Interviewer: The target is the sulfur relay protein DsrH from Gammaproteobacteria: MTLHTLNRAPSNAALLADCLRACSSGDTLLLIEDGAYCALAGQPIAWPIGVTVCALAADVAARGLDNRLASSIEQVDDAGFVQLCCEHARVISWY

The starting nanobody is: DVQLVESGGGLVQAGGSLRVSCAASGRDSVFDLMGWFRQAPGKEREFVAAITRVLGTTYYADSVKGRFTISRDSAKNTVYLQMNSLKPEDTAVYYCAAAYYPDRDRAYLEGFYEYWGQGTQVTVSS

The two are predicted to dock like this:
Amino acid sequence: MTLHTLNRAPSNAALLADCLRACSSGDTLLLIEDGAYCALAGQPIAWPIGVTVCALAADVAARGLDNRLASSIEQVDDAGFVQLCCEHARVISWY
Amino acid sequence: DVQLVESGGGLVQAGGSLRVSCAASGRDSVFDLMGWFRQAPGKEREFVAAITRVLGTTYYADSVKGRFTISRDSAKNTVYLQMNSLKPEDTAVYYCAAAYYPDRDRAYLEGFYEYWGQGTQVTVSS
């Protein structure tokens, strides 16, 4: 199982598409920094089946997105991020 | 051929406790949201509790909050519902349900869940 991090806004469509194509069932996608904008409700993003998508709470708060996230995306704190890194066999960063 | 198999139902006296479990198996049986609904005779099936796979976020119906605890064992692909302080009103068939995605707004809706077990009877006597 792989942990993917994505730090670019959905306006970077090529990076987002590459990231989603690399995801496999059982992987986790953590949206960090400007990647938190991908988590907004109403974004036309088809998340892969079997991939858990979450957003880093600090980055959501820093951008004022707390009440605007898609209902399917959970937030994780910094301790949870460290735990995800420890629990996954690989980490791939998309920047 | 996804399969959800409930176990642990039975007869218990009011004030007692019971734990039910649900094991998911088959191809593509890793679900990001699993939960419990119940149906009493003559009533609509109602939400009880749900839990997410990765973050362990829990959802409870108001009628069970503080008495029921949902938990999961990801290694066994199994969810548990610990039911304490049981009341006769808790008598129902308890159904396990699963969805591929979590959703904090739709986790309470039976129509969101794609897969269902056959149910286990819980009976609470006076």

All structures and binding outcomes here are computed predictions, not experimental measurements.

Numbering each chain sequentially, what comes of swapping the binder's threonine 52 to proline and leucine 55 to phenylalanine?

Designer: The pair is predicted to impair binding. In the starting CDR2 loop, Thr52 hydrogen-bonds to target Glu74, and Leu55 rests against target Glu74 and Val76. Proline lacks threonine's hydroxyl, which may matter, but the variant has no reliable bound structure to confirm it.

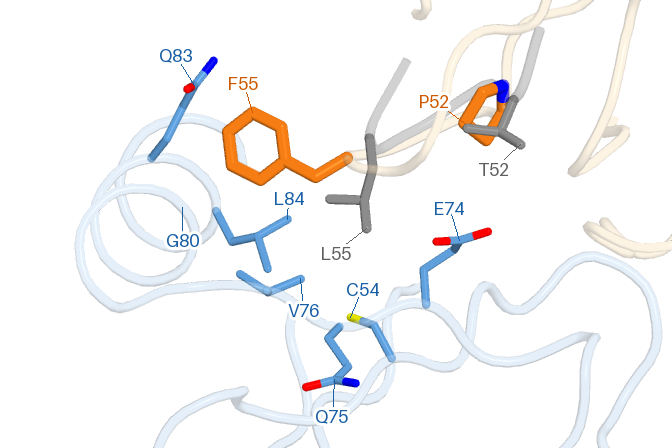
Threonine 52 to proline and leucine 55 to phenylalanine near target Glu74 and Val76, with old side chains gray, new ones orange and target residues blue. Here and below, any dashes link polar atoms that lie close in one sampled model; only those that persist from model to model count as bonds in the text.

Interviewer: And threonine 52 to leucine, again with leucine 55 to phenylalanine?

Designer: This variant is more likely to bind, by the model, and becomes the template for further swaps. Leu52 lies against target Glu74, while Phe55 adds target Cys54 to its neighbors. Binder positions 52 and 57 lose their hydrogen bonds to Glu74, so broader packing may be compensating.

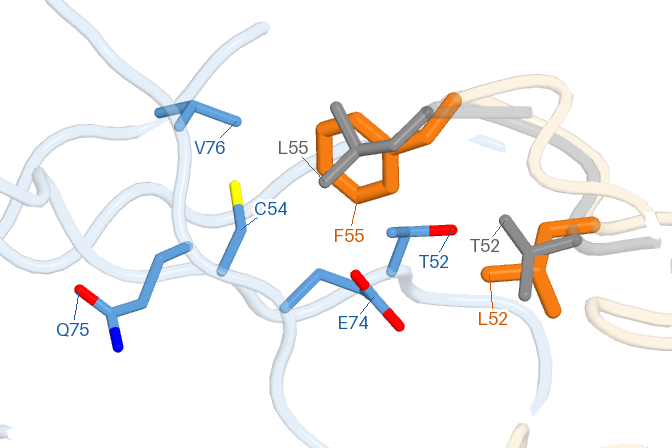
Threonine 52 to leucine and leucine 55 to phenylalanine beside target Cys54, Glu74 and Val76.

Interviewer: What about aspartate 32 to valine, leucine 52 to threonine and tyrosine 101 to asparagine?

Designer: Together they are predicted to improve binding greatly, and all enter the template. In CDR1, Val32 gives up aspartate's hydrogen bond to target Thr52 and settles against target Gly50 and Val51, which plausibly suit a nonpolar neighbor. In CDR3, Asn101 only grazes target Trp47 and Ile49, where tyrosine lies snugly. The restored threonine hardly reaches target Glu74, but binder Thr57 regains its bond there. No single swap can take the credit.

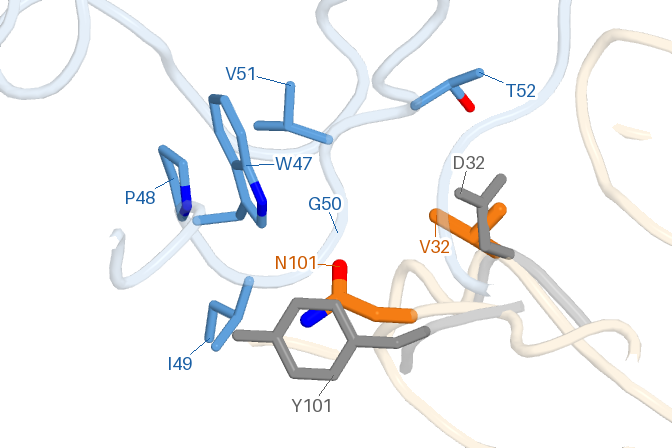
Aspartate 32 to valine and tyrosine 101 to asparagine along target Trp47 through Thr52.

Interviewer: Aspartate 28 to tyrosine, valine 54 to glutamine and arginine 104 to tyrosine?

Designer: These are predicted to impair binding severely. Arg104 hydrogen-bonds to the target backbone at Leu69, Ala70, Ser71 and Ile73, whereas Tyr104 merely leans on Ser72. Tyr28 loses touch with target Ile49. Gln54 gains a bond to target Glu87, apparently too little compensation.

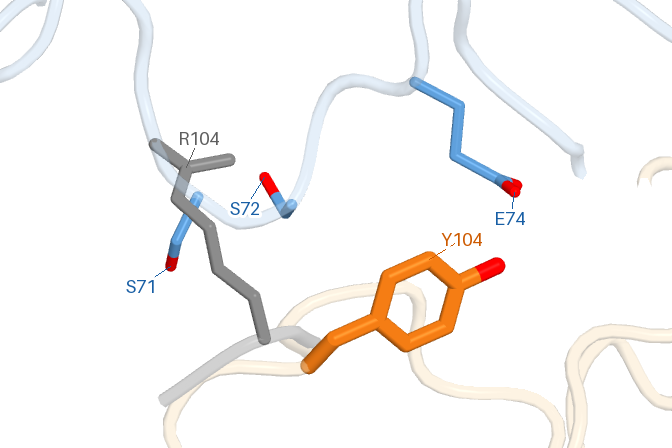
Arginine 104 to tyrosine near target Ser71 and Ser72, with the old binder overlaid on the new pose.

Interviewer: How about valine 32 to glycine with tyrosine 100 to leucine?

Designer: By the model, that variant is much less likely to bind. Glycine has no side chain to cover target Gly50 and Val51, and Leu100 only brushes target Ile49, which the tyrosine sits against. Both swaps thin the packing on one target loop, a likely cause.

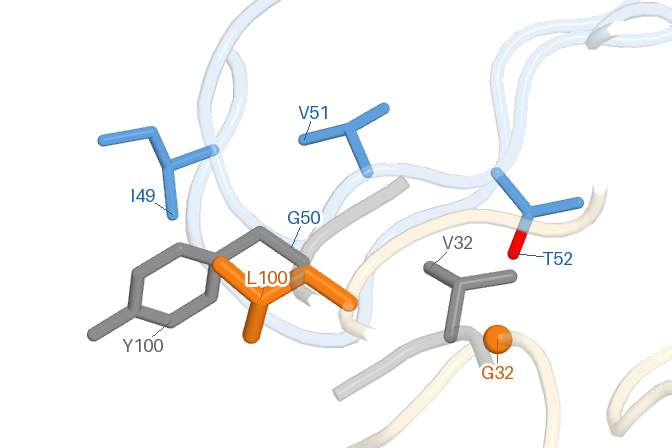
Valine 32 to glycine and tyrosine 100 to leucine beside target Ile49, Gly50 and Val51.

Interviewer: Phenylalanine 55 to tyrosine, proline 102 to isoleucine and aspartate 103 to phenylalanine?

Designer: They are predicted to impair binding sharply, and no dependable complex emerges. The template's Phe55 occupies a largely nonpolar patch including target Cys54, Val76 and Leu84, where a hydroxyl may fit poorly. Phe103 also cannot reproduce aspartate's hydrogen bond to target Ser71.

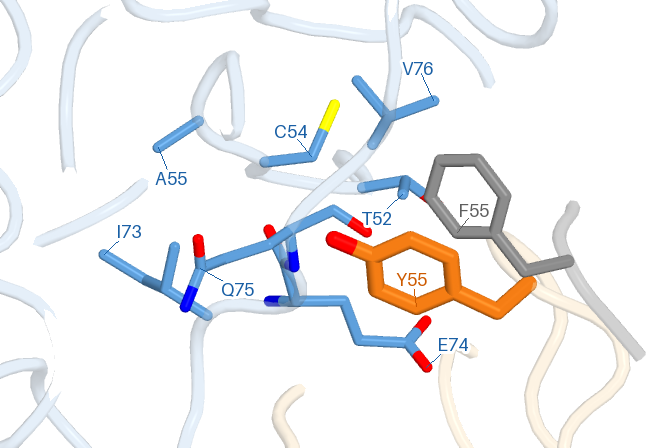
Phenylalanine 55 to tyrosine near target Cys54, Glu74 and Val76, overlaid on the template's pose.

Interviewer: What follows from arginine 53 to isoleucine and phenylalanine 55 to arginine?

Designer: The nanobody is far less likely to bind, by the model, and its placement is uncertain. The swaps presumably remove Arg53's bond to the backbone of target Gly26 and bring a charge onto that nonpolar patch.

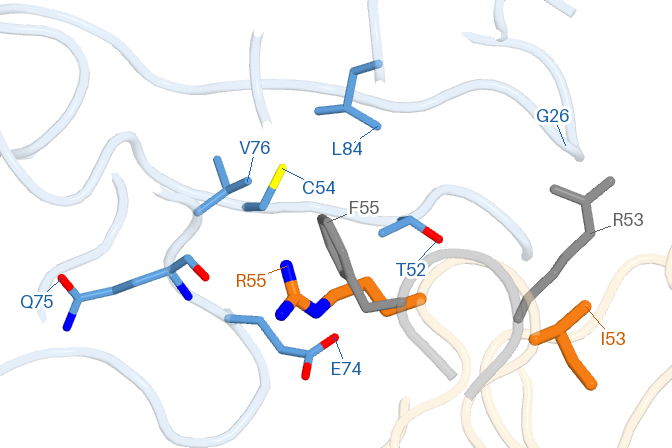
Arginine 53 to isoleucine and phenylalanine 55 to arginine near target Gly26 and Val76, overlaid on the template's pose.

Interviewer: Threonine 52 to glutamine with tyrosine 100 to threonine?

Designer: This pair is predicted to impair binding heavily, leaving no trustworthy structure. The template's Thr52 scarcely meets target Glu74, so the clearer suspect is losing the aromatic ring against target Ile49, though neither swap is isolated.

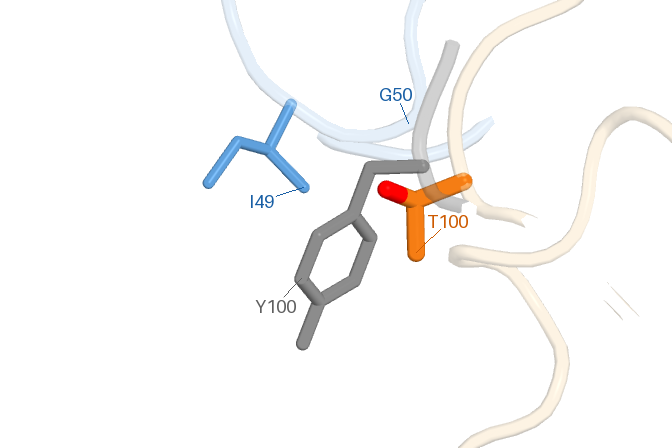
Tyrosine 100 to threonine beside target Ile49 and Gly50.

Interviewer: And aspartate 28 to glutamate, tyrosine 100 to glycine and arginine 104 to glycine?

Designer: The model makes this variant much less likely to bind and cannot place it reliably. The glycines strip away the ring on target Ile49 and the side chain bonding around target Ser71, and may also loosen CDR3.

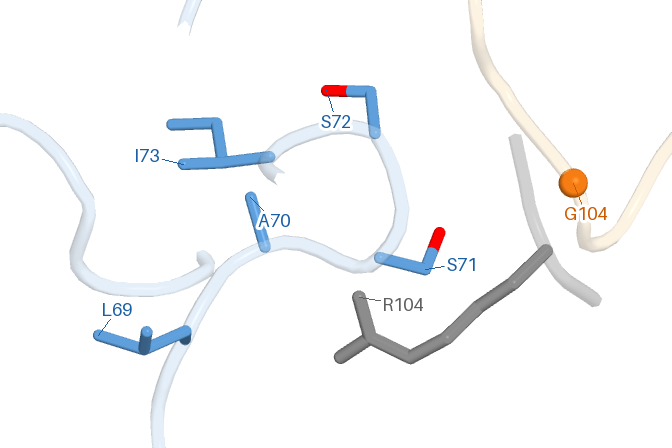
Arginine 104 to glycine beside target Leu69 through Ile73.

Interviewer: Aspartate 103 to valine plus arginine 104 to histidine?

Designer: These are predicted to impair binding greatly. With no credible pose, I can only infer why: valine's side chain cannot hydrogen-bond to target Ser71, and histidine lacks arginine's reach and array of donors for the surrounding backbone.

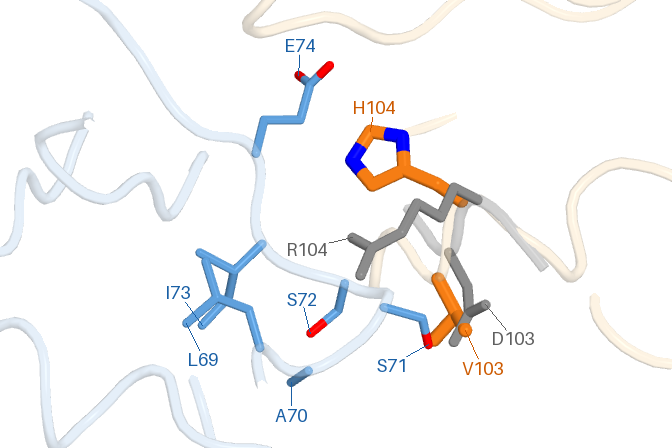
Aspartate 103 to valine and arginine 104 to histidine near target Leu69 through Glu74, overlaid on the template's pose.

Interviewer: What about threonine 52 to leucine and arginine 53 to asparagine?

Designer: That variant is far less likely to bind, by the model. Leu52 contacts target Glu74, but binder Phe55 and Thr57 lose their hold on it, and Asn53 drops the bond to target Gly26. Leu52 also appears in an earlier template, so the cause may be Asn53 or the changed surroundings.

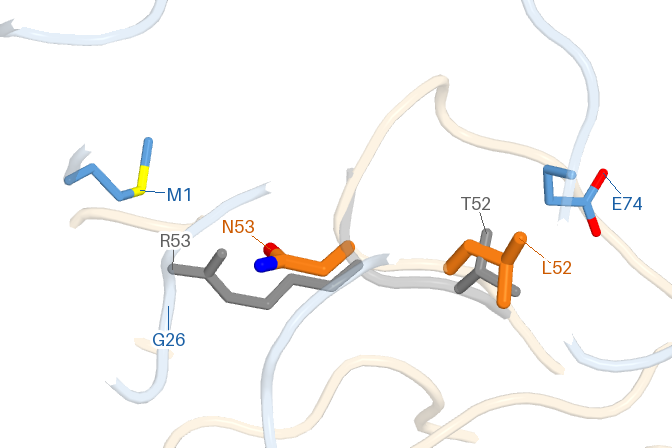
Threonine 52 to leucine and arginine 53 to asparagine near target Met1, Gly26 and Glu74.

Interviewer: Aspartate 28 to isoleucine and proline 102 to glutamate?

Designer: Predicted binding is about unchanged, so the template stays. Ile28 leaves target Ile49, and Glu102 touches target Glu74, bringing like charges together. Binder Tyr100 gains a backbone bond to target Gly50, while Arg53 loses its bond to target Gly26. Gains and losses may cancel.

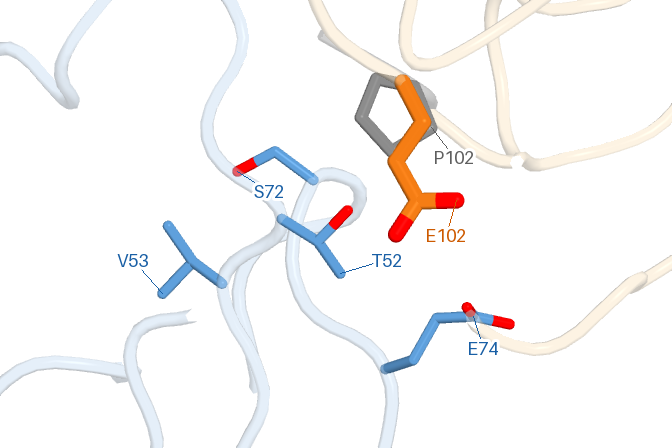
Proline 102 to glutamate near target Ser72 and Glu74.

Interviewer: How do phenylalanine 55 to leucine and arginine 106 to lysine fare?

Designer: They are predicted to improve binding, and both join the template. Leu55 keeps target Cys54 and Glu74 but gives up target Thr52, Val76 and Leu84. Neither residue at binder position 106 makes lasting contact, so the contacts don't explain the gain.

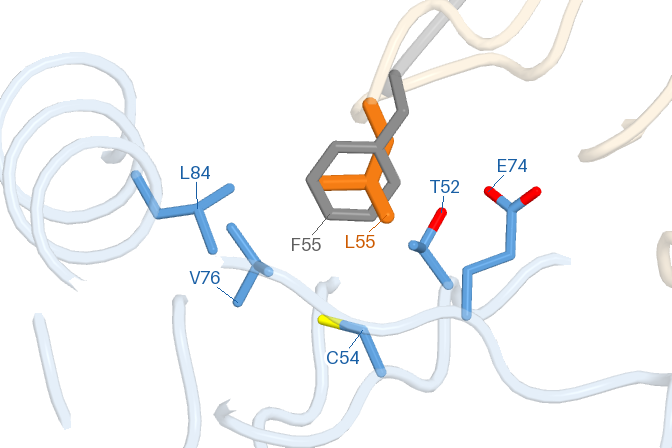
Phenylalanine 55 to leucine near target Cys54, Glu74, Val76 and Leu84.

Interviewer: Valine 32 to alanine, threonine 57 to serine and asparagine 101 to glutamine?

Designer: By the model, the result is much less likely to bind. Ser57 preserves the bond to target Glu74, but Ala32 trades target Gly50 and Val51 for Thr52, and Gln101 moves onto target Ser72. Binder Arg104 loses its bond to target Ile73, suggesting that modest swaps can together shift the fit.

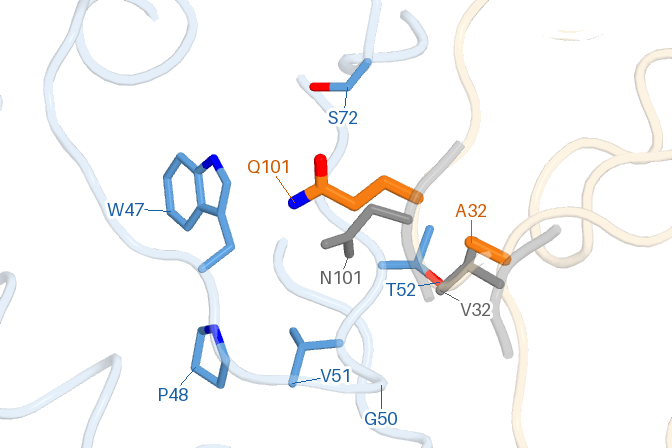
Valine 32 to alanine and asparagine 101 to glutamine near target Gly50, Val51, Thr52 and Ser72.

Interviewer: Aspartate 28 to proline, arginine 53 to tyrosine and arginine 104 to valine?

Designer: The set is predicted to impair binding severely, with no convincing pose. Valine's side chain cannot replace Arg104's bonds to the target backbone, and proline may distort CDR1 where it meets target Ile49.

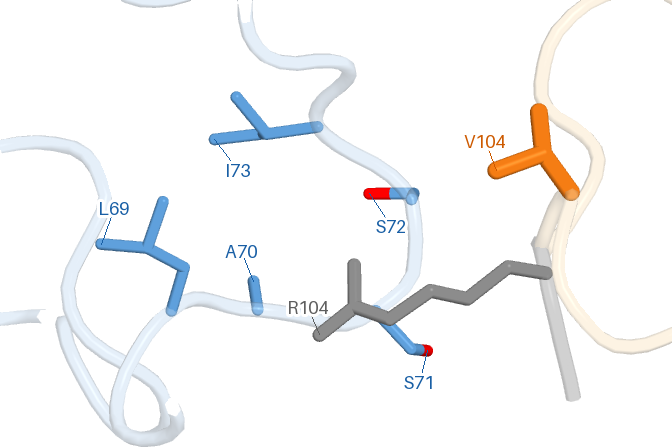
Arginine 104 to valine beside target Leu69 through Ile73.

Interviewer: And valine 30 to isoleucine with tyrosine 100 to serine?

Designer: This one is far less likely to bind, by the model. Ile30 only skims target Ser25, and binder positions 28 and 100 both lose their packing against target Ile49. New polar contacts, including Ser100's backbone bond to target Gly50, seem unable to replace it.

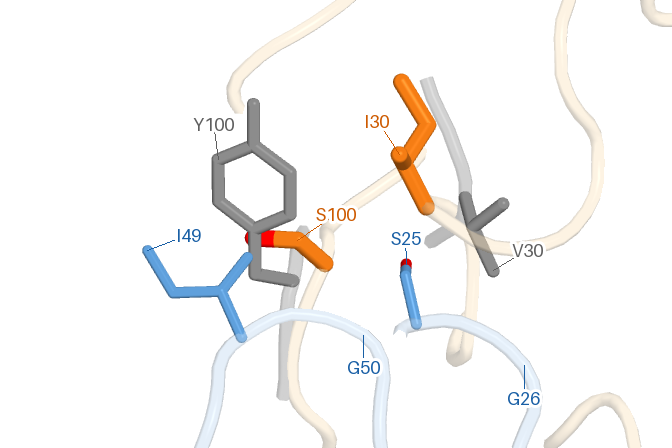
Valine 30 to isoleucine and tyrosine 100 to serine near target Ser25, Ile49 and Gly50.

Interviewer: Leucine 55 to tyrosine and tyrosine 100 to isoleucine?

Designer: They are predicted to impair binding sharply. Tyr55 leaves target Cys54 and Glu74 for Val76, Gly80 and a hydrogen bond to Asp77. Ile100 hardly reaches target Ile49, hinting that being hydrophobic is not enough there.

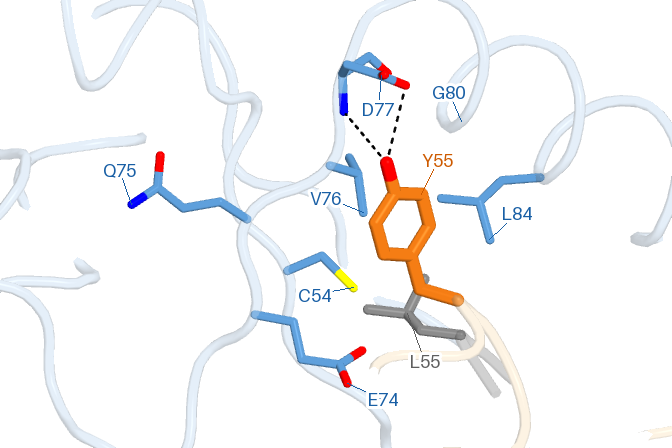
Leucine 55 to tyrosine near target Cys54, Val76, Asp77 and Gly80.

Interviewer: What about valine 32 to asparagine and threonine 52 to histidine?

Designer: The model rates this variant less likely to bind. Asn32 hydrogen-bonds to target Thr52 and the Gly50 backbone, and His52 also meets target Thr52. Those bonds may not repay the cost of shedding water and losing valine's packing.

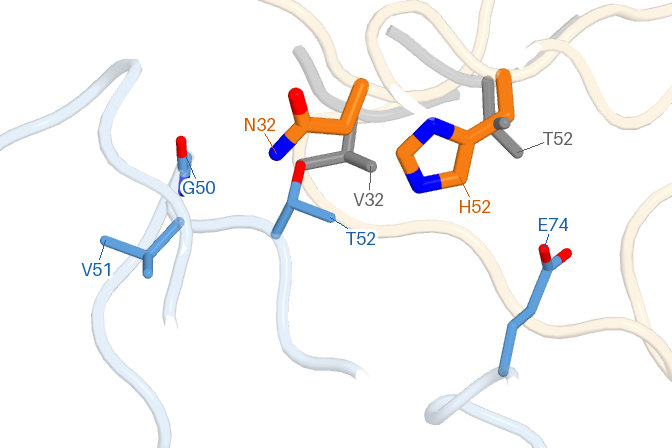
Valine 32 to asparagine and threonine 52 to histidine near target Gly50, Thr52 and Glu74.

Interviewer: Asparagine 101 to isoleucine with arginine 104 to histidine?

Designer: These are predicted to impair binding greatly, and the pose is unresolved. The template's Asn101 only grazes the target, so losing Arg104's backbone bonds is the likelier explanation.

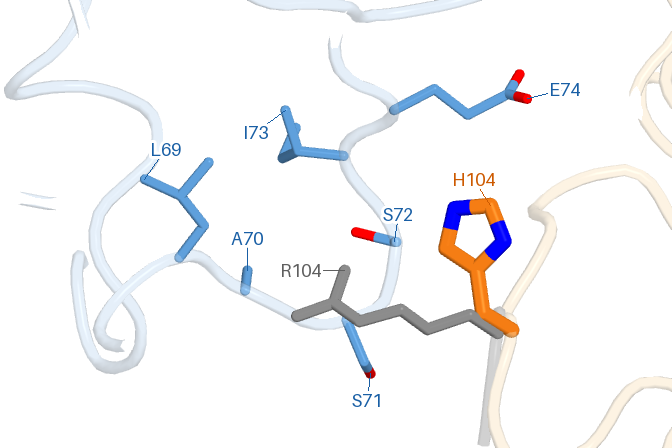
Arginine 104 to histidine beside target Leu69 through Glu74.

Interviewer: Which design comes out best overall?

Designer: The current template, which by the model is far more likely to bind than the start. It carries aspartate 32 to valine, tyrosine 101 to asparagine and arginine 106 to lysine, with positions 52 and 55 back at their original residues.

Its sequence is: DVQLVESGGGLVQAGGSLRVSCAASGRDSVFVLMGWFRQAPGKEREFVAAITRVLGTTYYADSVKGRFTISRDSAKNTVYLQMNSLKPEDTAVYYCAAAYNPDRDKAYLEGFYEYWGQGTQVTVSS

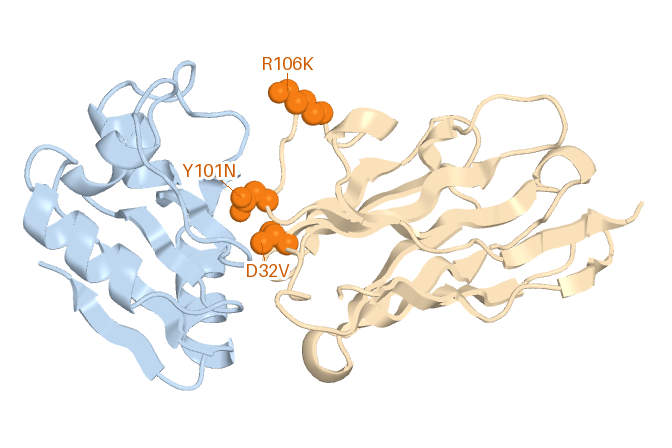
The final complex, with the target pale blue, the binder pale orange and side chains that differ from the start as orange spheres.

Interviewer: What does this target want from a binder?

Designer: In CDR3, the predictions favor arginine at 104, a long hydrogen-bond donor for the target backbone around Ser71, with Asp103 bonding to that serine. They favor nonpolar cover for the target's Ile49 to Val51 loop, from an aromatic Tyr100 and a compact Val32. In CDR2, they favor leucine at 55 against target Cys54 and Glu74, and a hydroxyl at 57 to bond with that glutamate.

They argue against replacing Arg104, removing the ring at 100, making position 32 smaller or polar, or placing tyrosine or arginine at 55. Because every variant combines swaps, each of these preferences remains an inference.